An antibody Fv against Synechocystis ssr2439

The target was ssr2439, an uncharacterized protein from Synechocystis sp. The site lay across several of its beta strands and ran into the acidic loop near its C terminus.

Target sequence: MQAQTFSHLHSQSSQRTTEVTLYLTIPESYRQEPIVTQLVSRYQLQVNILAATLGTNGGQGQFKLTLIGHAQAINNALAYLEQLQVTIVLDQESDGW

Starting Fv: VH: QVQLQESGPGLVKPSETLSLTCTVSGFSVSSYYWHWVRQAPGKGLEWLGVITSSGTTNYNTPFTSRLTISVDTSKNQFSLKLSSVTAADTAVYYCAREHYSSLDHWGQGTLVTVSS VL: EIVLTQSPDFQSVTPKEKVTITCRASQSVFDGLHWYQQKPDQSPKLLIKHISELASGIPSRFSGSGSGTDFTLTINSLEAEDAATYYCQQSISYPWTFGQGTKLEIK

Predicted starting complex, target first:
Amino acid sequence: MQAQTFSHLHSQSSQRTTEVTLYLTIPESYRQEPIVTQLVSRYQLQVNILAATLGTNGGQGQFKLTLIGHAQAINNALAYLEQLQVTIVLDQESDGW
Amino acid sequence: QVQLQESGPGLVKPSETLSLTCTVSGFSVSSYYWHWVRQAPGKGLEWLGVITSSGTTNYNTPFTSRLTISVDTSKNQFSLKLSSVTAADTAVYYCAREHYSSLDHWGQGTLVTVSS
Amino acid sequence: EIVLTQSPDFQSVTPKEKVTITCRASQSVFDGLHWYQQKPDQSPKLLIKHISELASGIPSRFSGSGSGTDFTLTINSLEAEDAATYYCQQSISYPWTFGQGTKLEIK
Repeated sequence: MQAQTFSHLHSQSSQRTTEVTLYLTIPESYRQEPIVTQLVSRYQLQVNILAATLGTNGGQGQFKLTLIGHAQAINNALAYLEQLQVTIVLDQESDGW
Repeated sequence: QVQLQESGPGLVKPSETLSLTCTVSGFSVSSYYWHWVRQAPGKGLEWLGVITSSGTTNYNTPFTSRLTISVDTSKNQFSLKLSSVTAADTAVYYCAREHYSSLDHWGQGTLVTVSS
Repeated sequence: EIVLTQSPDFQSVTPKEKVTITCRASQSVFDGLHWYQQKPDQSPKLLIKHISELASGIPSRFSGSGSGTDFTLTINSLEAEDAATYYCQQSISYPWTFGQGTKLEIK
């Protein structure tokens, strides 16, 4: 495996889907942003929403999500979320991410 | 098997920087998320922060301006620096490993006393 | 920040009795609620993860239950070695937070 970078130089293994489970907190300032749906449309992920709490106090959204797709697409989606500075907390084994 | 051991000075003067190192054996420091937690004498547990395998950090709100957590992969260690300490920073400091969002391994803890 | 409030703060109990400790979160923490045991002069030890999963090596007399904001740790037949302080902790949002602790003593 290339350090810090997934590669598509491969055979069929690059087309295998994988999944990452995480908690996501979207602050009130992003309430009007389509962050969860962009994970699907921009990164071509399937997203399973395991739990959600919306707009209860202060307008932030909290989710437990499973992201399903190619490993590179998931990595790109996680980088997108980090770039937005929304809070993510992984809920699985953390090596390789 | 995973073992964690905190090390560093047990006495720090007010206004100086508290510096601790956690030495990890049994697993690569690059493979997990690593936390610092402290406990003032007779008090409960206080989460200080985390460093992820990619080097991203999150700090508890009161410490955002004073706390630095870092990793040294060549020594298989991660560390804590807390600047501008006061007597309120006297505590037992623990390092801990995160696995599936829980802290499943803890160091033995080291007492740091902040005193003139 | 998610506040966890434990009850009781302190309990003196007779061996072999059932003990319950509660943890209430200021908002839903889904399944990101864990329990730790800390014996005197020792490090905390993971007891239960994700509400009800016993950590490795933890005796079956310990159990966890609850959902949403209300959670319970149960010790079904208290042993002398269970004298300790117990903490709940949430992991769904930074900062991670602990309950204030529940100290159990043996009569």

Every structure and binding outcome here was predicted, not measured. Residues are numbered sequentially along each chain, without an antibody numbering scheme.

The first candidate, heavy Y100D, replaced a CDR-H3 tyrosine that rested against target Q92 and E93. The mutation lowered predicted affinity, and the starting Fv remained the working design. No reliable pose emerged, but losing the ring and bringing a carboxylate toward target D91 and E93 were both plausible costs.

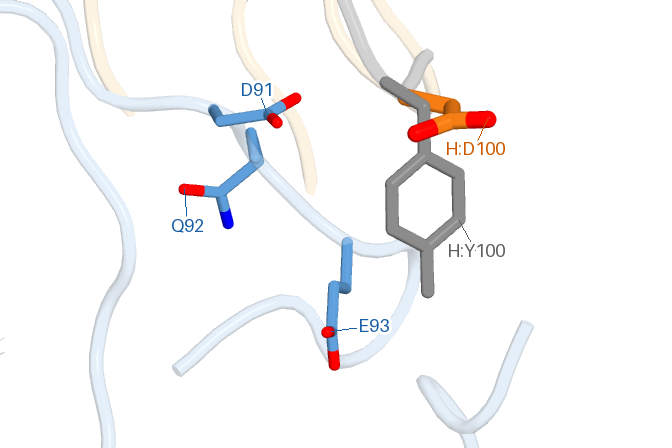
Heavy Y100D beside target D91, Q92 and E93, with the old side chain gray, the new one orange and target residues blue. In every panel, a dashed line is a polar contact in that particular model; a bond that most other predictions lack is treated as absent in the text.

Heavy H99K changed the neighboring histidine, which lay against target E93. Predicted target engagement improved greatly, and this became the working design. The lysine kept that contact and added a salt bridge to the same glutamate, while heavy S101 lost a hydrogen bond to the target L90 backbone. A flexible polar side chain probably suited this acidic loop better than the ring, with charge perhaps only part of the reason.

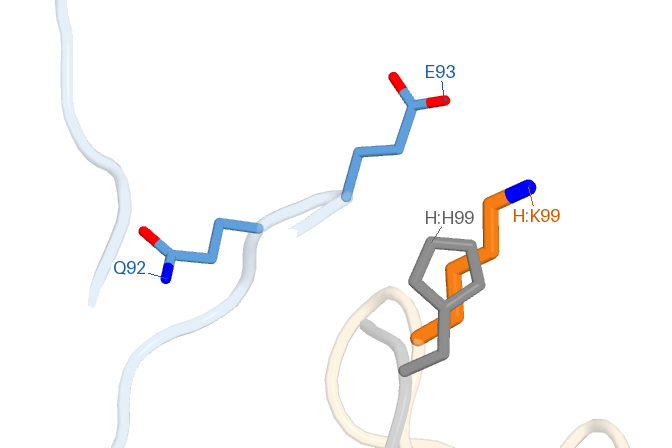
Heavy H99K with target Q92 and E93.

Heavy K99N/light S91L replaced that lysine together with a CDR-L3 serine that grazed target Y23 and V89. The pair was expected to leave affinity intact and was not kept. The asparagine still lay against target E93 and hydrogen-bonded to the target S94 backbone, while the leucine met target Y23. Either the salt bridge was dispensable or the new contacts made up for it.

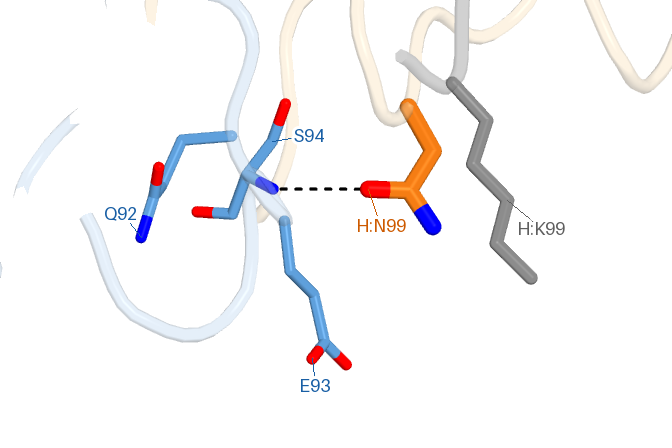
Heavy K99N with target Q92, E93 and S94.

Light Q27L removed a CDR-L1 glutamine that hydrogen-bonded to target Q62. In the model, this variant seemed to bind about as strongly as the working design, which stayed in place. The leucine hardly reached target Q62, and heavy K99 lost its salt bridge. New contacts from heavy Y33 to target Q2 and T5 may have compensated.

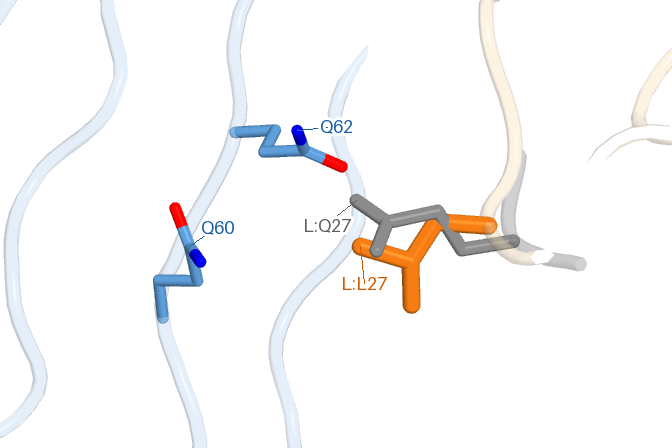
Light Q27L with target Q60 and Q62.

Heavy E98Q/light W96F altered a CDR-H3 glutamate that brushed target L90 and a CDR-L3 tryptophan seated on target V89. With both adopted, the target was predicted to be held more tightly, so they were carried forward. The glutamine hydrogen-bonded to the target L90 backbone, the phenylalanine stayed on target V89, and the light G32 backbone gained a bond to target Y23. An amide can donate a hydrogen bond where a carboxylate cannot, and it spares an acidic site another negative charge. That may have helped, though neither mutation was tested alone.

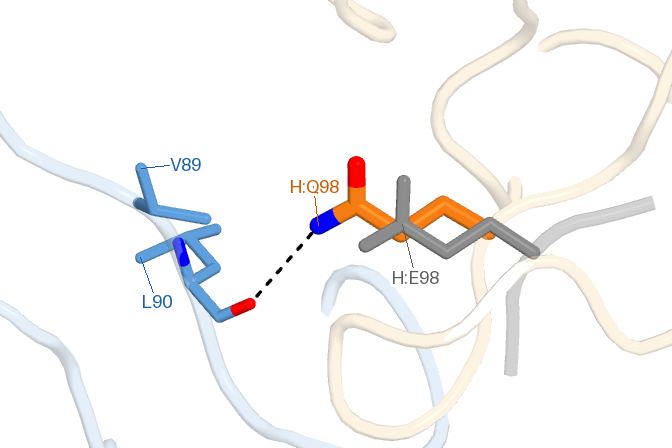
Heavy E98Q with target V89 and L90.

Light S91E returned to the serine at the fringe of target Y23 and V89. Binding was expected to decrease sharply relative to the working design, and the serine was retained. The glutamate packed against target Y23 and hydrogen-bonded to it, but sat close to target D91. The pose shifted, with heavy Y33 and Q98 losing target L90 and heavy K99 coming off target E93. Since leucine had been tolerated here in a pair, charge repulsion seemed a likelier cause than size.

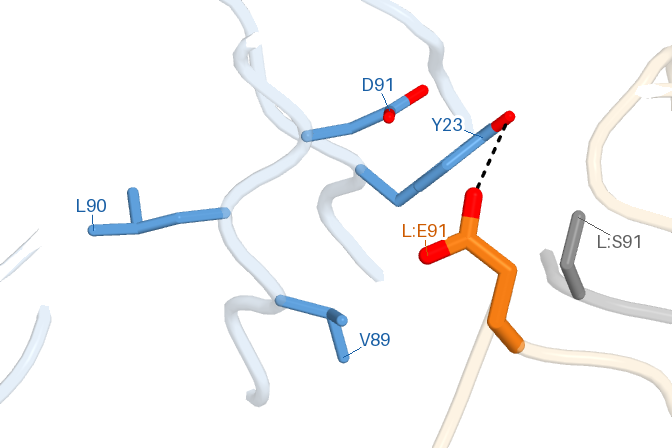
Light S91E with target Y23, V89, L90 and D91.

Heavy Q98E/S101G changed the glutamine bonded to the target L90 backbone and a CDR-H3 serine that touched and hydrogen-bonded to target D91. Together they lowered predicted affinity severely and were dropped. The complex could not be placed with confidence. Earlier designs had docked with heavy E98, which suggested that losing the serine hydroxyl, or loosening the loop with glycine, added to any cost of the restored charge.

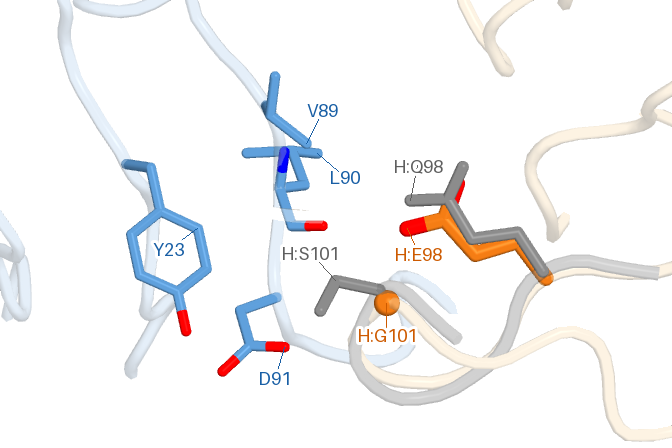
Heavy Q98E/S101G with target Y23, V89, L90 and D91.

Light F30L/G32A fell in CDR-L1, where the phenylalanine covered target Y23, A51, A52, T53, Q62 and F63, and the glycine backbone bonded to target Y23. Computed engagement improved slightly, making this the working design. The leucine lay on target A51, A52, Q62, F63 and K64, and the alanine packed against target Y23. Light D31 was also no longer close to the like charge of target D91. A snugger fit around the target tyrosine could have explained the small gain.

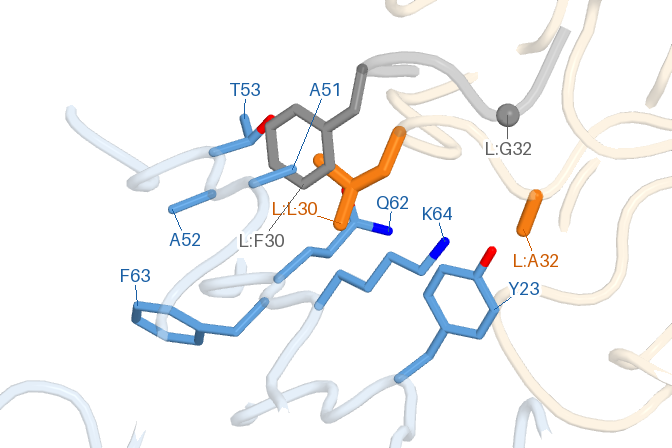
Light F30L/G32A with target Y23, A51, A52, T53, Q62, F63 and K64.

Light L30F reverted only the leucine on that patch around target A51 and F63. It was expected to leave affinity essentially unchanged, and the leucine stayed. The ring reached target Y23 and T53 again, while backbone hydrogen bonds from light S28 to target Q62 and heavy S101 to target D91 disappeared. Either hydrophobic residue apparently served, pointing to light G32A as the likelier source of the preceding slight gain.

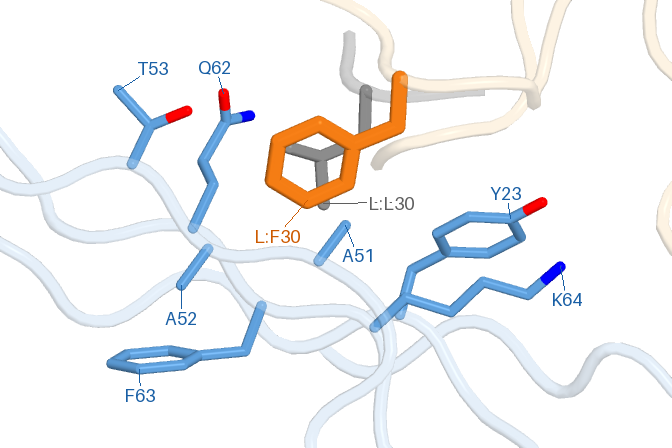
Light L30F with target Y23, A51, A52, T53, Q62, F63 and K64.

Heavy Y32R/light H50Y exchanged a CDR-H1 tyrosine lying on target S94 and a CDR-L2 histidine hydrogen-bonded to target D91. The modelled variant seemed to bind far less strongly than the working design and was set aside. Both new residues kept those partners, and the arginine even bonded to the target S94 backbone, so the local contacts did not explain the fall. It may have reflected hydrogen bonds lost elsewhere, from heavy K99's neighbors Q98 and Y100 to the backbone of target L90 and Q92, and from heavy S31 to that of target D95.

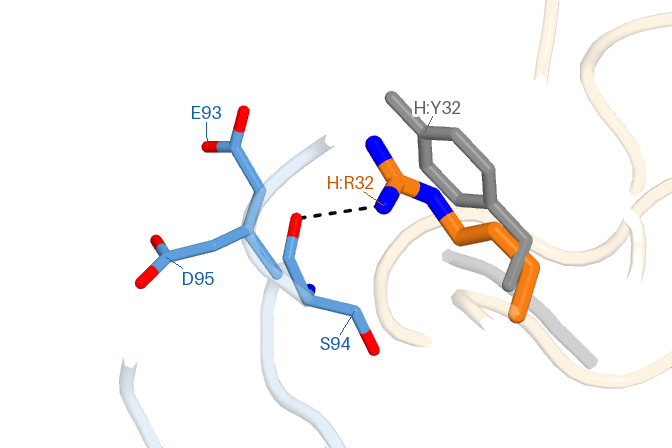
Heavy Y32R with target E93, S94 and D95.

Heavy S31K/light Q27Y/light S28T involved CDR-H1 and CDR-L1. Heavy S31 shared a backbone hydrogen bond with target D95, light Q27 now bonded to target Q60, and light S28 bonded to target T53 and Q62. With all three mutations, the target was predicted to be held slightly more tightly, and they joined the working design. The lysine preserved the backbone bond without forming a salt bridge, and the threonine stayed in touch with both partners. The tyrosine bonded to the target Q60 backbone and leaned on target Q62, which light I92 now touched too. That extra packing may have helped, but no single mutation could be credited.

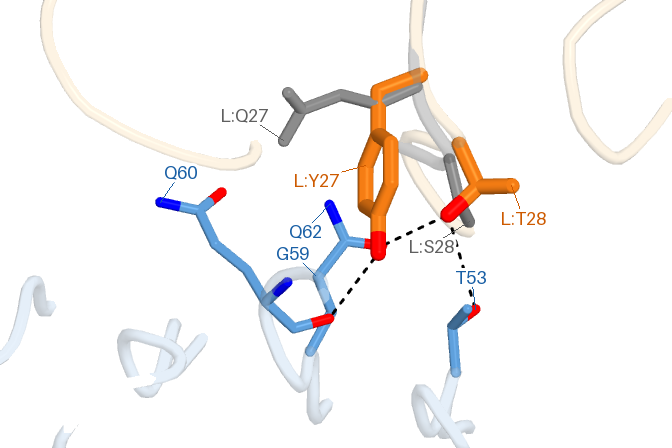
Light Q27Y/S28T with target T53, G59, Q60 and Q62.

Light L30F came up again in this new setting, with the leucine still on target A51, A52, Q62, F63 and K64. Binding was expected to stay level, and the working design was unchanged. The ring once more added target Y23 and T53, but light Y27 and T28 lost their hydrogen bonds to target Q60 and Q62. Broader packing seemed to trade against polar contacts along the loop.

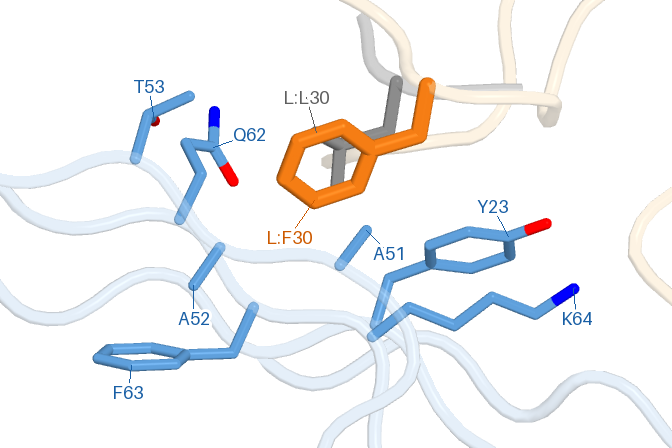
Light L30F among target Y23, A51, A52, T53, Q62, F63 and K64.

Heavy S30M/light Y94S replaced a CDR-H1 serine that skimmed target D95 and a CDR-L3 tyrosine resting on target V89. The pair left predicted affinity about the same and was not adopted. The methionine found no lasting partner, and the new serine only grazed target T87. Gains in CDR-H3, including a renewed salt bridge from heavy K99 to target E93, may have offset the lost packing.

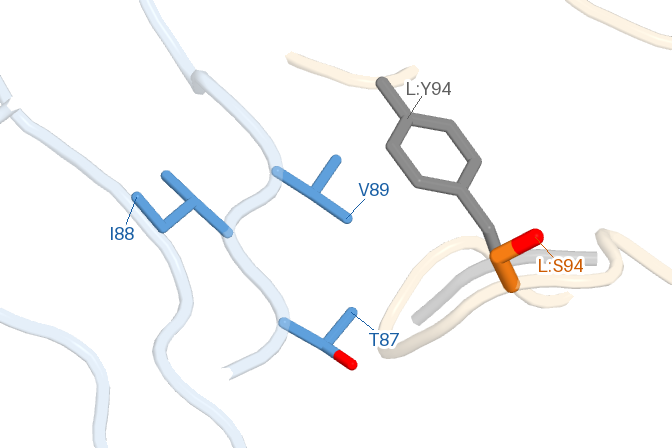
Light Y94S with target T87, I88 and V89.

Heavy Q98Y/light L30D/light Y94F changed the glutamine bonded to the target L90 backbone, the leucine on the patch around target A51, and the tyrosine on target V89. Predicted engagement was greatly reduced, and the working design stood. With no trustworthy pose, the cause remained uncertain. A carboxylate on a largely nonpolar patch and a bulky ring at heavy 98 were both suspects, more so than the conservative change at light 94.

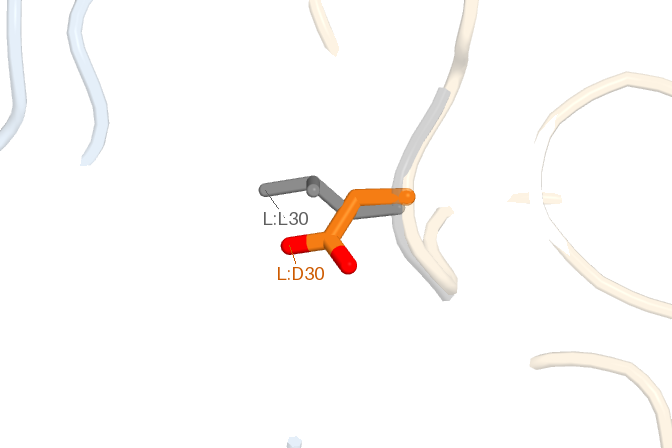
Light L30D, with the earlier binder laid onto the new pose and no target residue near enough to draw.

The best design overall carried heavy S31K/E98Q/H99K and light Q27Y/S28T/F30L/G32A/W96F. It had a confidently modelled interface and was predicted to bind far better than the starting Fv.

Final Fv: VH: QVQLQESGPGLVKPSETLSLTCTVSGFSVSKYYWHWVRQAPGKGLEWLGVITSSGTTNYNTPFTSRLTISVDTSKNQFSLKLSSVTAADTAVYYCARQKYSSLDHWGQGTLVTVSS VL: EIVLTQSPDFQSVTPKEKVTITCRASYTVLDALHWYQQKPDQSPKLLIKHISELASGIPSRFSGSGSGTDFTLTINSLEAEDAATYYCQQSISYPFTFGQGTKLEIK

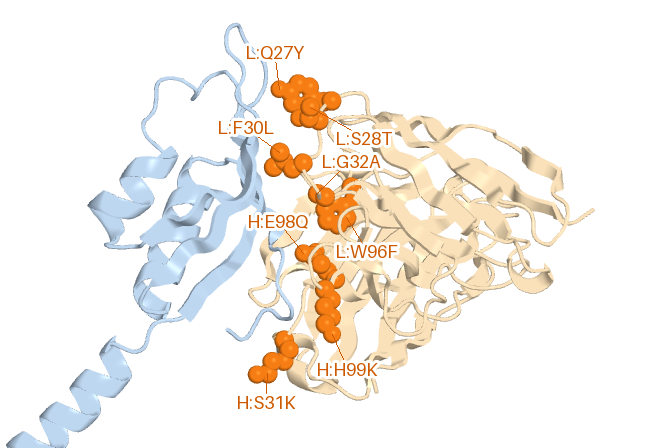
The whole final complex, with the target pale blue, the binder pale orange and side chains that differ from the start as orange spheres.

The predictions favored a binder that followed the target from L90 to D95 with hydrogen bonds, to its backbone as well as its side chains. CDR-H3 carried much of this, with a neutral amide at heavy 98, lysine or possibly asparagine at heavy 99, tyrosine at heavy 100 and a small hydroxyl at heavy 101. Heavy Y32, heavy Y33 and light H50 supported it. On the strands, the preference was for leucine or phenylalanine at light 30, alanine at light 32 against target Y23, and packing with hydrogen bonds from light 27 and 28 around target Q62. An aromatic residue at light 96 covered target V89, while heavy 30 and light 94 appeared more forgiving.

The clearest thing to avoid was added negative charge. Every candidate that introduced a carboxylate, at heavy 98 or 100 or at light 30 or 91, was predicted to bind worse, although some carried other mutations too. The existing light D31 was accommodated, probably because it paired with target K64. The predictions also disfavored changing heavy Y32 and light H50 together to arginine and tyrosine, which kept local contacts but cost bonds to the target backbone.